Mutational analysis of a minibinder against a DUF721 domain-containing protein

The target is a DUF721 domain-containing protein from Gammaproteobacteria.

Target sequence: MPSPKPKNIDNLSVNAEGSLKYIFDNLSKIRQLDHIVKEKLHTNLGQHCRVINFRDNIIVIAAESSSWATRLKFESSELLSNLRSDGFPSLVSIKIVVSETSNNSKT

Starting binder sequence: SKEEEILYLYFKDSLDFFYDNYSIEKMEELVRLAEKEENKDMPFEAKVFKKMLKKKIAEKKAAQQ

Modelled complex:
Amino acid sequence: MPSPKPKNIDNLSVNAEGSLKYIFDNLSKIRQLDHIVKEKLHTNLGQHCRVINFRDNIIVIAAESSSWATRLKFESSELLSNLRSDGFPSLVSIKIVVSETSNNSKT
Amino acid sequence: SKEEEILYLYFKDSLDFFYDNYSIEKMEELVRLAEKEENKDMPFEAKVFKKMLKKKIAEKKAAQQ
Repeated sequence: MPSPKPKNIDNLSVNAEGSLKYIFDNLSKIRQLDHIVKEKLHTNLGQHCRVINFRDNIIVIAAESSSWATRLKFESSELLSNLRSDGFPSLVSIKIVVSETSNNSKT
Repeated sequence: SKEEEILYLYFKDSLDFFYDNYSIEKMEELVRLAEKEENKDMPFEAKVFKKMLKKKIAEKKAAQQ
């Protein structure tokens, strides 16, 4: 009997080849979506945000700081509407997370 | 790098799933499959995935000792 799947990995299985294929195919889709999102956002905002996941018609976008996340939240309704009009009519929502990892590597 | 850190975020849940649900032998099969991915469209990403996977394998081997 299979165990319940953890969040964000619903298509993984005991088949190693199939799991690897899904991971890399989905990564390719996420990168395409990131490009489209950056086309829809103001340039300055887009440079500080990155799509990191897409599942169940929910887009997960990481912002580099709480300040950038607040900016993204202000634009998120317009972004969602624009994406729905431009090929993603079933989008449910945009989830925003903060990821401040870019500056941890300073000397 | 920033790209490597983003890949860590994406790969983490998948690697935790493999750690919890695959035998060490099946994880080593994944390493061999990831080496094939290095020769395809996403070689950098495959190298990062392989690096993280090998670390998980070492951790699992240590935990079984």

All structures and changes in binding described here are computational predictions, not laboratory measurements.

The binder mutation Phe49Tyr, in helix 3, decreases predicted affinity relative to the starting design, which serves as the reference. Either ring lies against target Leu20 and Phe24, but binder Phe11 loses target Phe24, and hydrogen bonds to target Asn8 and the Ser13 backbone disappear. The added hydroxyl may be poorly accommodated in this nonpolar patch.

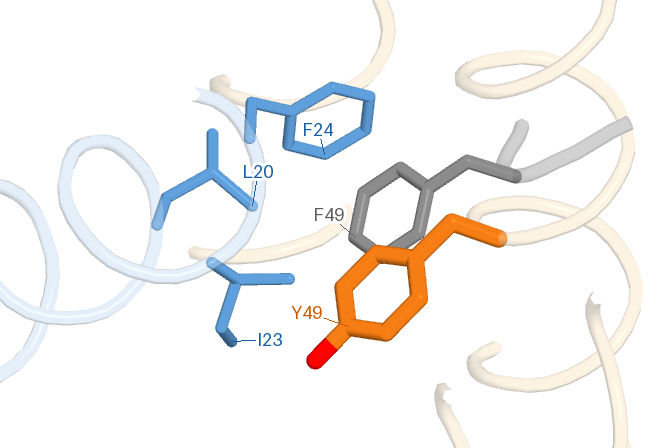
Phe49Tyr near target Leu20, Ile23 and Phe24, with the old side chain gray, the new one orange and target residues blue. Here and below, any dashes link polar atoms that lie close in one sampled model; a bond that most other predictions lack is treated as absent in the text.

Glu45Gln, also in helix 3, leaves predicted affinity about the same. The amide keeps contact with target Leu27 but gives up the salt bridge to target Arg31, which binder Met42 now touches. The charge appears dispensable in this background.

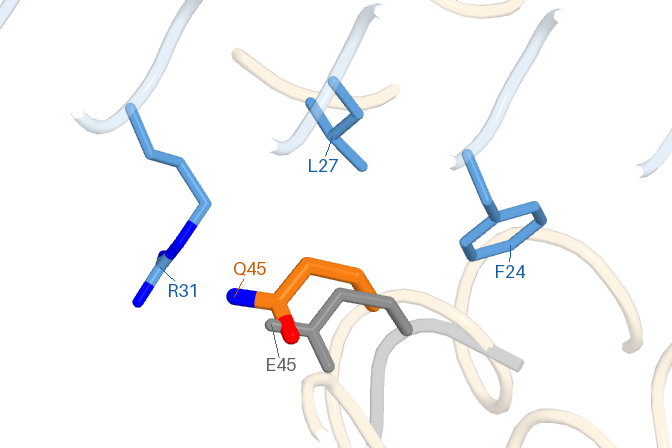
Glu45Gln with target Phe24, Leu27 and Arg31.

With Leu7Ile, in helix 1, predicted affinity decreases. Leucine rests against target Leu27, whereas isoleucine finds no lasting partner. Since both are hydrophobic, the difference probably lies in where the side chain branches.

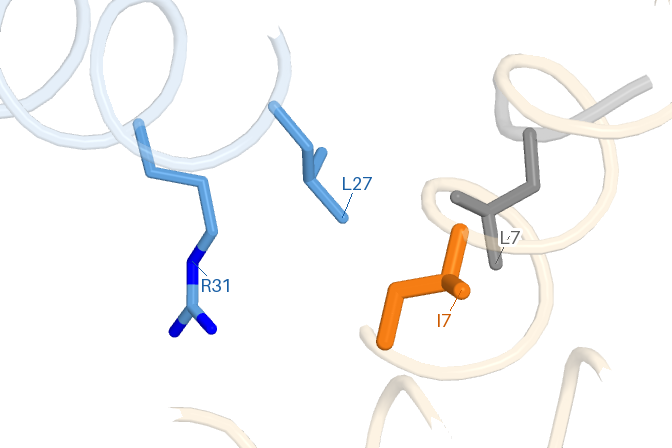
Leu7Ile with target Leu27 and Arg31.

Phe18Thr has little effect on predicted affinity. This helix 1 position loses its contacts with target Leu12, Ser19 and Ile23, and binder Phe17 also disengages. Meanwhile, binder Ile6, Leu9 and Tyr10 reach target Ile52, which may compensate.

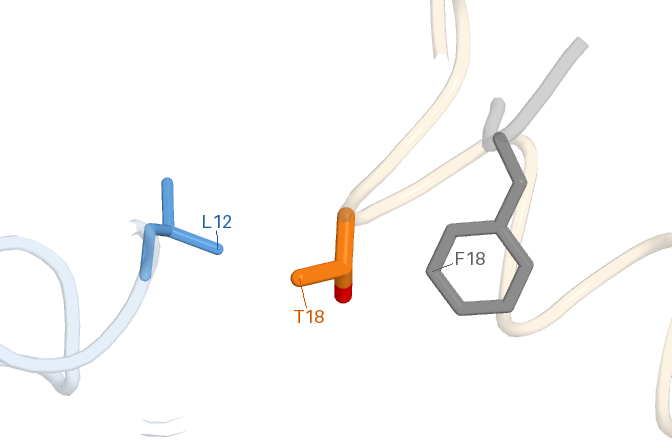
Phe18Thr with target Leu12, the old binder superimposed on the new pose.

Predicted affinity is essentially unchanged by Asn21Lys, at the end of helix 1. Neither side chain engages the target consistently, which may be why the added charge is tolerated.

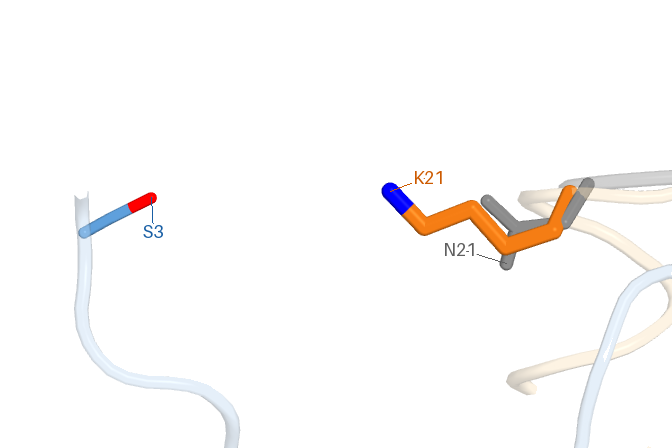
Asn21Lys with target Ser3.

The helix 1 mutant Phe17Leu roughly matches the reference in predicted affinity. Leucine preserves the contacts with target Ile9 and Leu12, suggesting that they do not require an aromatic ring. The starting design remains the reference.

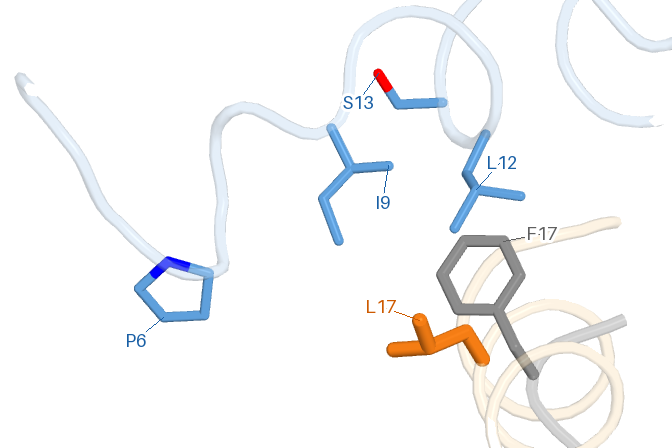
Phe17Leu with target Pro6, Ile9, Leu12 and Ser13.

Tyr10Ile/Ser14Ile/Phe17Tyr, all in helix 1, increases predicted affinity and becomes the reference. Position 10 gives up hydrogen bonds to target Asn26 and the Ile23 backbone, but keeps target Leu27 and Ile30 and adds Ile52. Binder Ile14 touches target Ile23 as serine did, and binder Tyr17 retains target Ile9 but not Leu12. An aliphatic residue at position 10 plausibly suits its aliphatic neighbors, although the gain cannot be assigned to any one mutation.

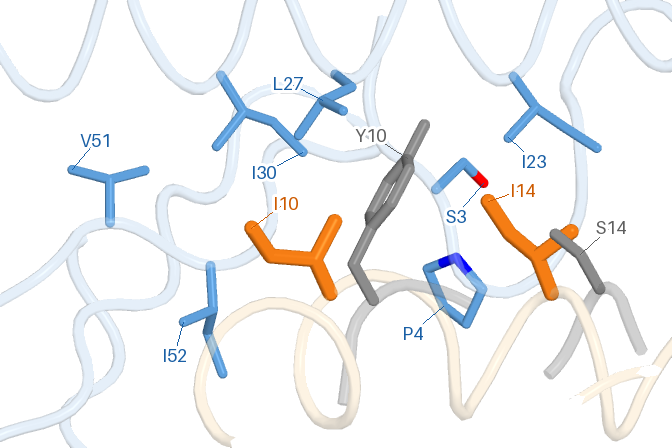
Tyr10Ile and Ser14Ile with target residues including Ile23, Leu27, Ile30 and Ile52.

Against this new reference, Asp13Glu/Glu45Ala/Phe49Tyr decreases predicted affinity. The binder shifts, and its Glu13 reaches target Ile52, Asn53 and Val60, where aspartate made only marginal contact. Binder Ala45 trades target Leu27 and the Arg31 salt bridge for target Phe24, while binder Tyr49 leaves that ring and hydrogen bonds to the target Gly18 backbone. Phe49Tyr was unfavorable alone and may contribute again.

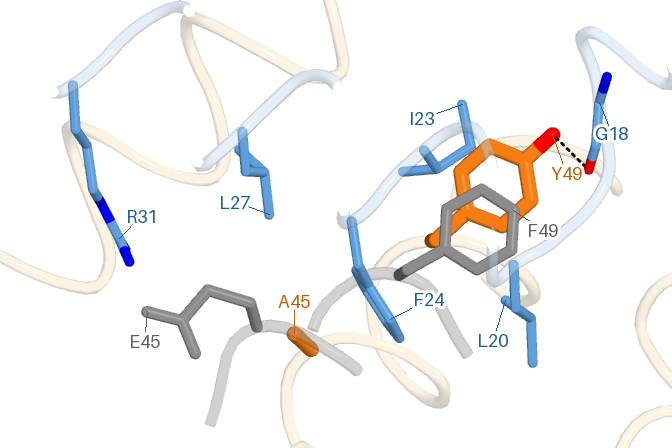
Phe49Tyr and Glu45Ala with target Gly18, Leu20, Ile23, Phe24, Leu27 and Arg31.

Predicted affinity decreases sharply for Ile10Phe/Asp13Ala/Glu45Gln. Binder Phe10 keeps target Leu27 and Ile30 but exchanges Ile52 for Asn26. The alanine has no stable contact, and the glutamine loses the salt bridge to target Arg31. Glu45Gln was tolerated earlier, which points to the other mutations or to the combination.

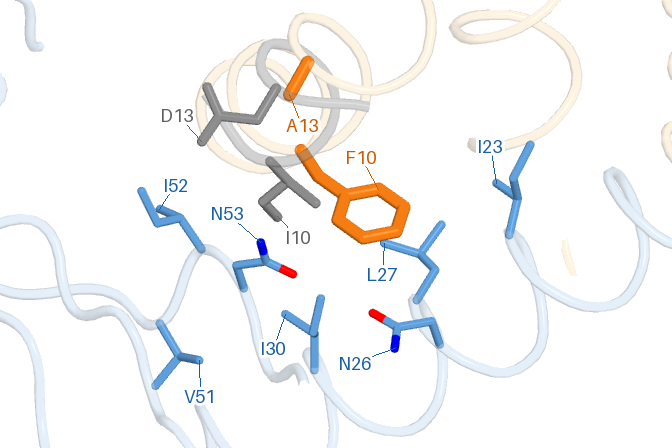
Ile10Phe and Asp13Ala with target residues including Asn26, Leu27, Ile30, Ile52 and Asn53.

Glu5His/Ile10Leu/Asp13Val likewise causes a large decrease in predicted affinity. Binder His5 loses target Thr101, and binder Val13 has no persistent partner. Leucine at position 10 only grazes target Leu27 and Ile52 and misses Ile30, so hydrophobicity alone may not suffice there, though its effect is not isolated.

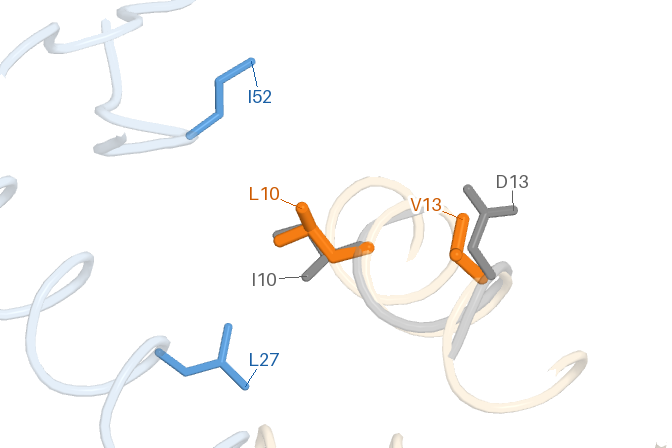
Ile10Leu and Asp13Val with target Leu27 and Ile52, the old binder superimposed on the new pose.

With Ile10Glu, predicted affinity decreases steeply. The complex cannot be modelled reliably, so the new contacts are unknown. A likely cause is the cost of burying a carboxylate among target Leu27, Ile30 and Ile52.

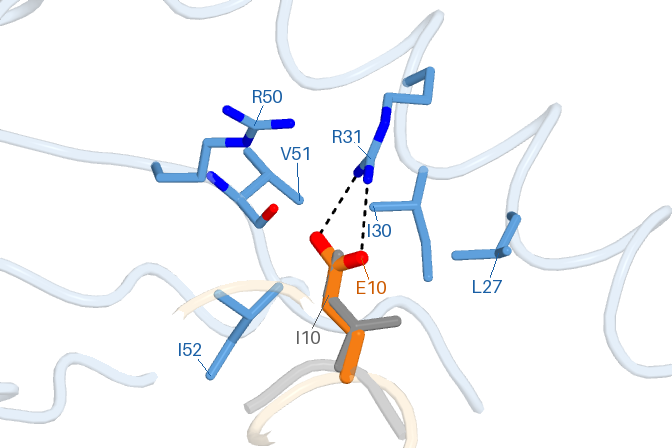
Ile10Glu with target Leu27, Ile30, Arg31, Arg50, Val51 and Ile52.

Phe49Glu also greatly decreases predicted affinity and leaves the binder's placement uncertain. In the reference, the phenyl ring covers target Leu20, Ile23 and Phe24. Together with the tyrosine mutant, this suggests that the patch disfavors polar groups at position 49.

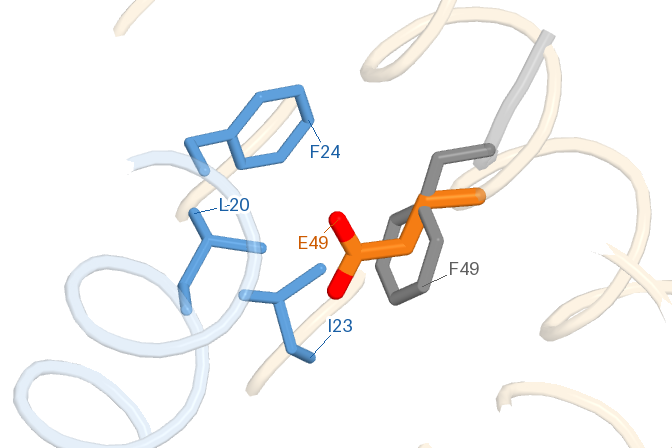
Phe49Glu with target Leu20, Ile23 and Phe24, the mutant superimposed on the earlier design's pose.

Predicted affinity increases with Ile14Gln, and this mutant becomes the reference. Glutamine touches target Ile23 just as isoleucine did, and binder Phe18 regains contact with target Ser19. These small differences do not clearly explain the gain.

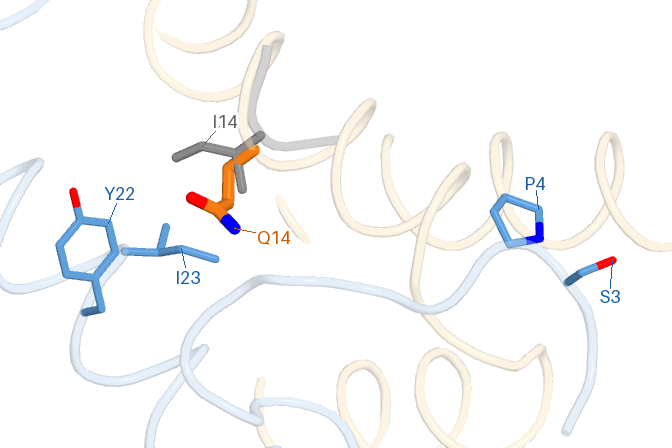
Ile14Gln with target Ser3, Pro4, Tyr22 and Ile23.

Leu9Trp/Glu29Val/Glu45Lys, spanning all three helices, strongly decreases predicted affinity and yields no dependable model of the complex. In the reference, binder Leu9 meets target Ile52, binder Glu29 meets target Ala16, and binder Glu45 pairs with target Arg31. Lysine could repel that arginine and tryptophan could crowd the interface, but the effects cannot be separated.

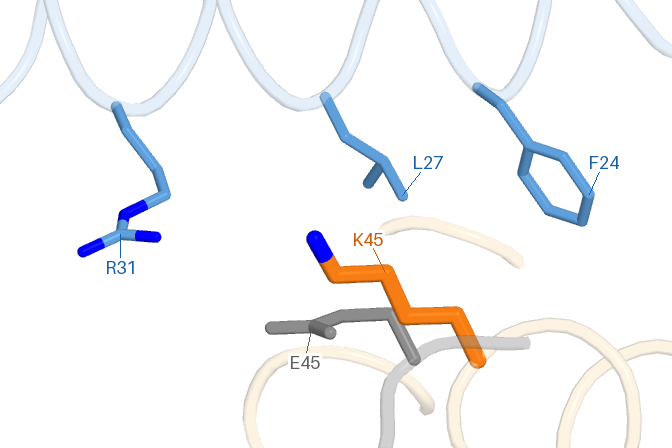
Glu45Lys with target Phe24, Leu27 and Arg31.

For Ile6Ser, in helix 1, the decrease in predicted affinity is large. Serine replaces packing against target Arg50 with a hydrogen bond, and binder Glu3 loses its salt bridge to the same arginine. Isoleucine may support the long arginine side chain in a position suited to that pairing.

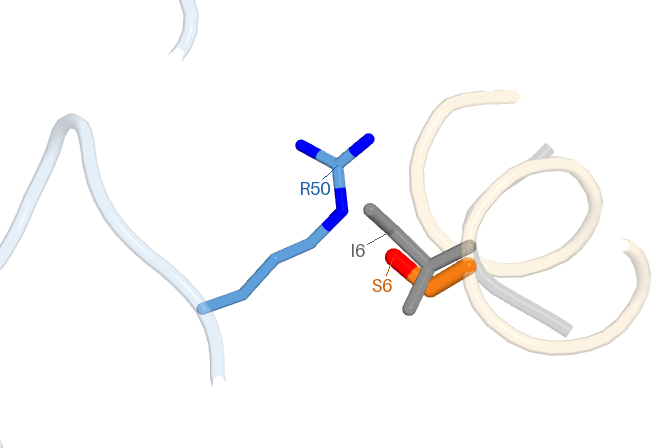
Ile6Ser with target Arg50.

Glu37Met, in helix 2, makes no appreciable difference to predicted affinity and is not retained. Methionine keeps target Phe24 and adds Leu20, so extra nonpolar contact here seems to bring little net benefit.

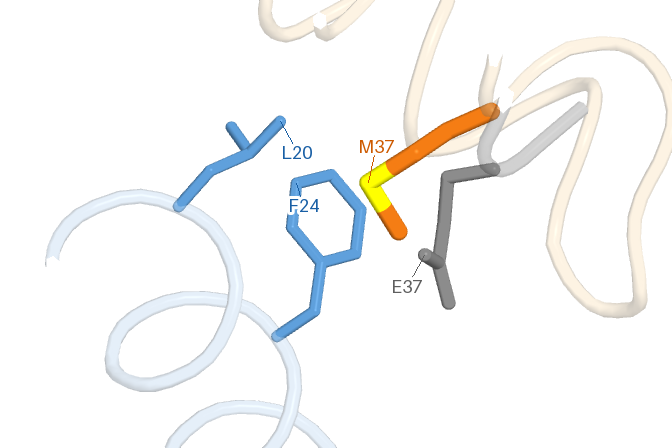
Glu37Met with target Leu20 and Phe24.

Glu45Tyr decreases predicted affinity sharply. Tyrosine still touches target Leu27 and Arg31, with a hydrogen bond replacing the salt bridge, but binder Leu7 loses target Leu27. Because neutral glutamine was tolerated in the starting design, the ring's bulk is a likelier cause than the missing charge.

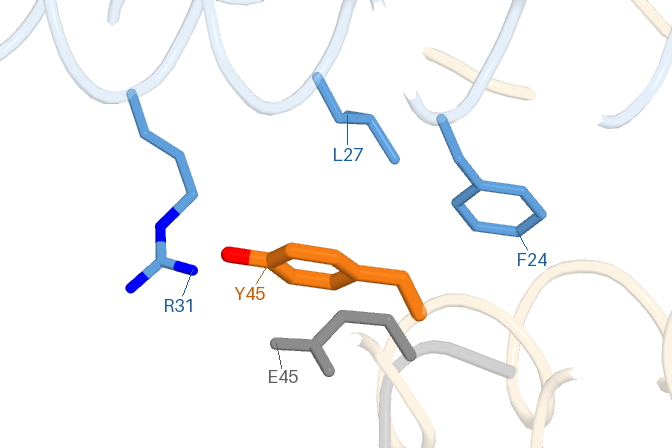
Glu45Tyr with target Phe24, Leu27 and Arg31.

In the Phe18Ala/Glu29Gly/Leu30Pro mutant, predicted affinity decreases greatly. Binder position 18 loses target Ser19 and Ile23, and positions 29 and 30 both lose target Ala16, with proline only brushing target Leu20. Adjacent glycine and proline residues could also destabilize helix 2, although no mutant tests this separately.

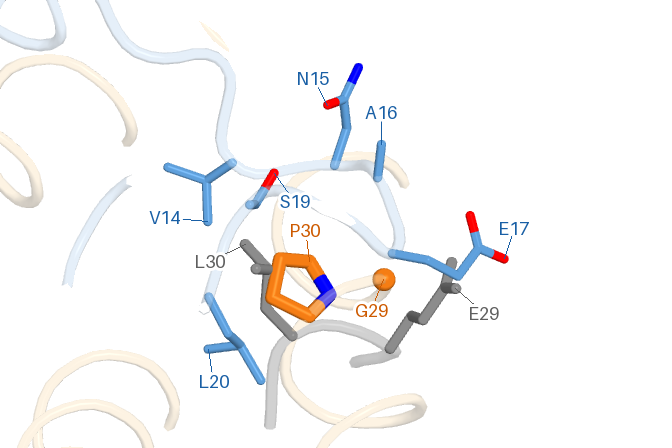
Leu30Pro and Glu29Gly with target residues including Ala16, Glu17, Ser19 and Leu20.

Gln14Gly increases predicted affinity and is carried forward. Glycine scarcely reaches target Ile23, which glutamine contacted, but binder Asp13 gains a hydrogen bond to target Asn53, and binder Lys2 and Glu5 settle against target Glu64 and Thr101, respectively. Removing the side chain may let helix 1 seat differently, although size alone does not explain the earlier preference for glutamine over isoleucine.

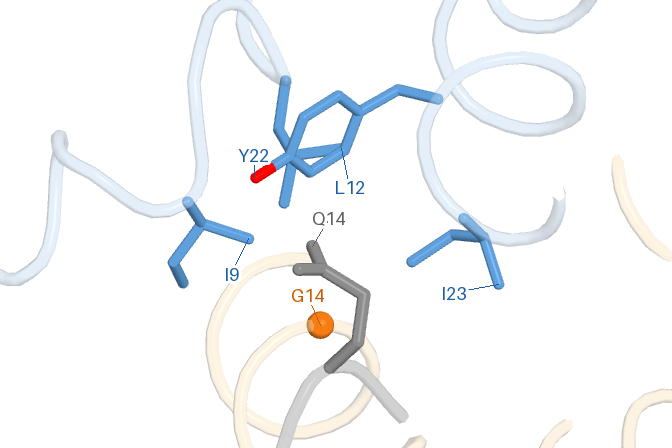
Gln14Gly with target Ile9, Leu12, Tyr22 and Ile23.

The best design therefore carries Tyr10Ile/Ser14Gly/Phe17Tyr. Its predicted affinity is far higher than that of the starting design, and its interface is modelled with confidence.

Final binder sequence: SKEEEILYLIFKDGLDYFYDNYSIEKMEELVRLAEKEENKDMPFEAKVFKKMLKKKIAEKKAAQQ

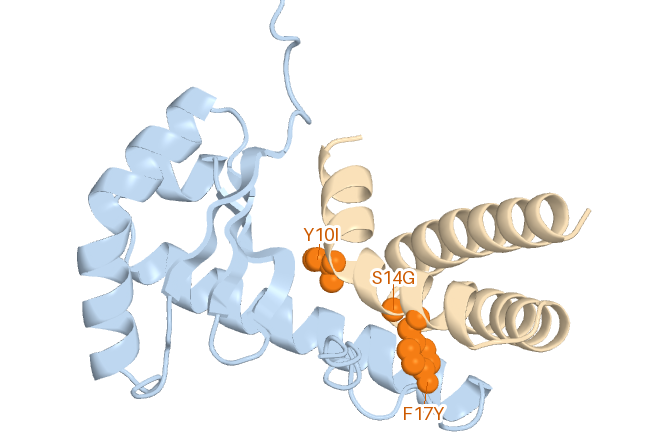
The final complex, with the target pale blue, the binder pale orange and side chains that differ from the start shown as orange spheres.

Overall, the predictions favor closely fitted nonpolar side chains over target Leu20, Ile23, Phe24, Leu27, Ile30 and Ile52. On the binder, single mutations support leucine at 7, isoleucine at 10 and phenylalanine at 49, as well as isoleucine at 6 against target Arg50. Binder Leu9, Phe11 and Met42 complete the modelled nonpolar surface. Binder Tyr17, Phe18 and Tyr22 gather around target Leu12, and helix 2 covers target Ala16. Position 14 does best with glycine. Polar contacts include binder Glu3 with target Arg31 and Arg50, binder Asp13 with target Asn53 and Arg55, and binder Glu45 with target Arg31, where glutamine was also tolerated.

The predictions disfavor charge at binder positions 10 and 49, tyrosine at 45 or 49, isoleucine at 7 and serine at 6. Phenylalanine or leucine at 10, lysine at 45 and helix-breaking residues in helix 2 are suspect, but appear only in combined mutants. Positions 17, 18, 21 and 37 each tolerate the single substitution tried and seem to offer more freedom.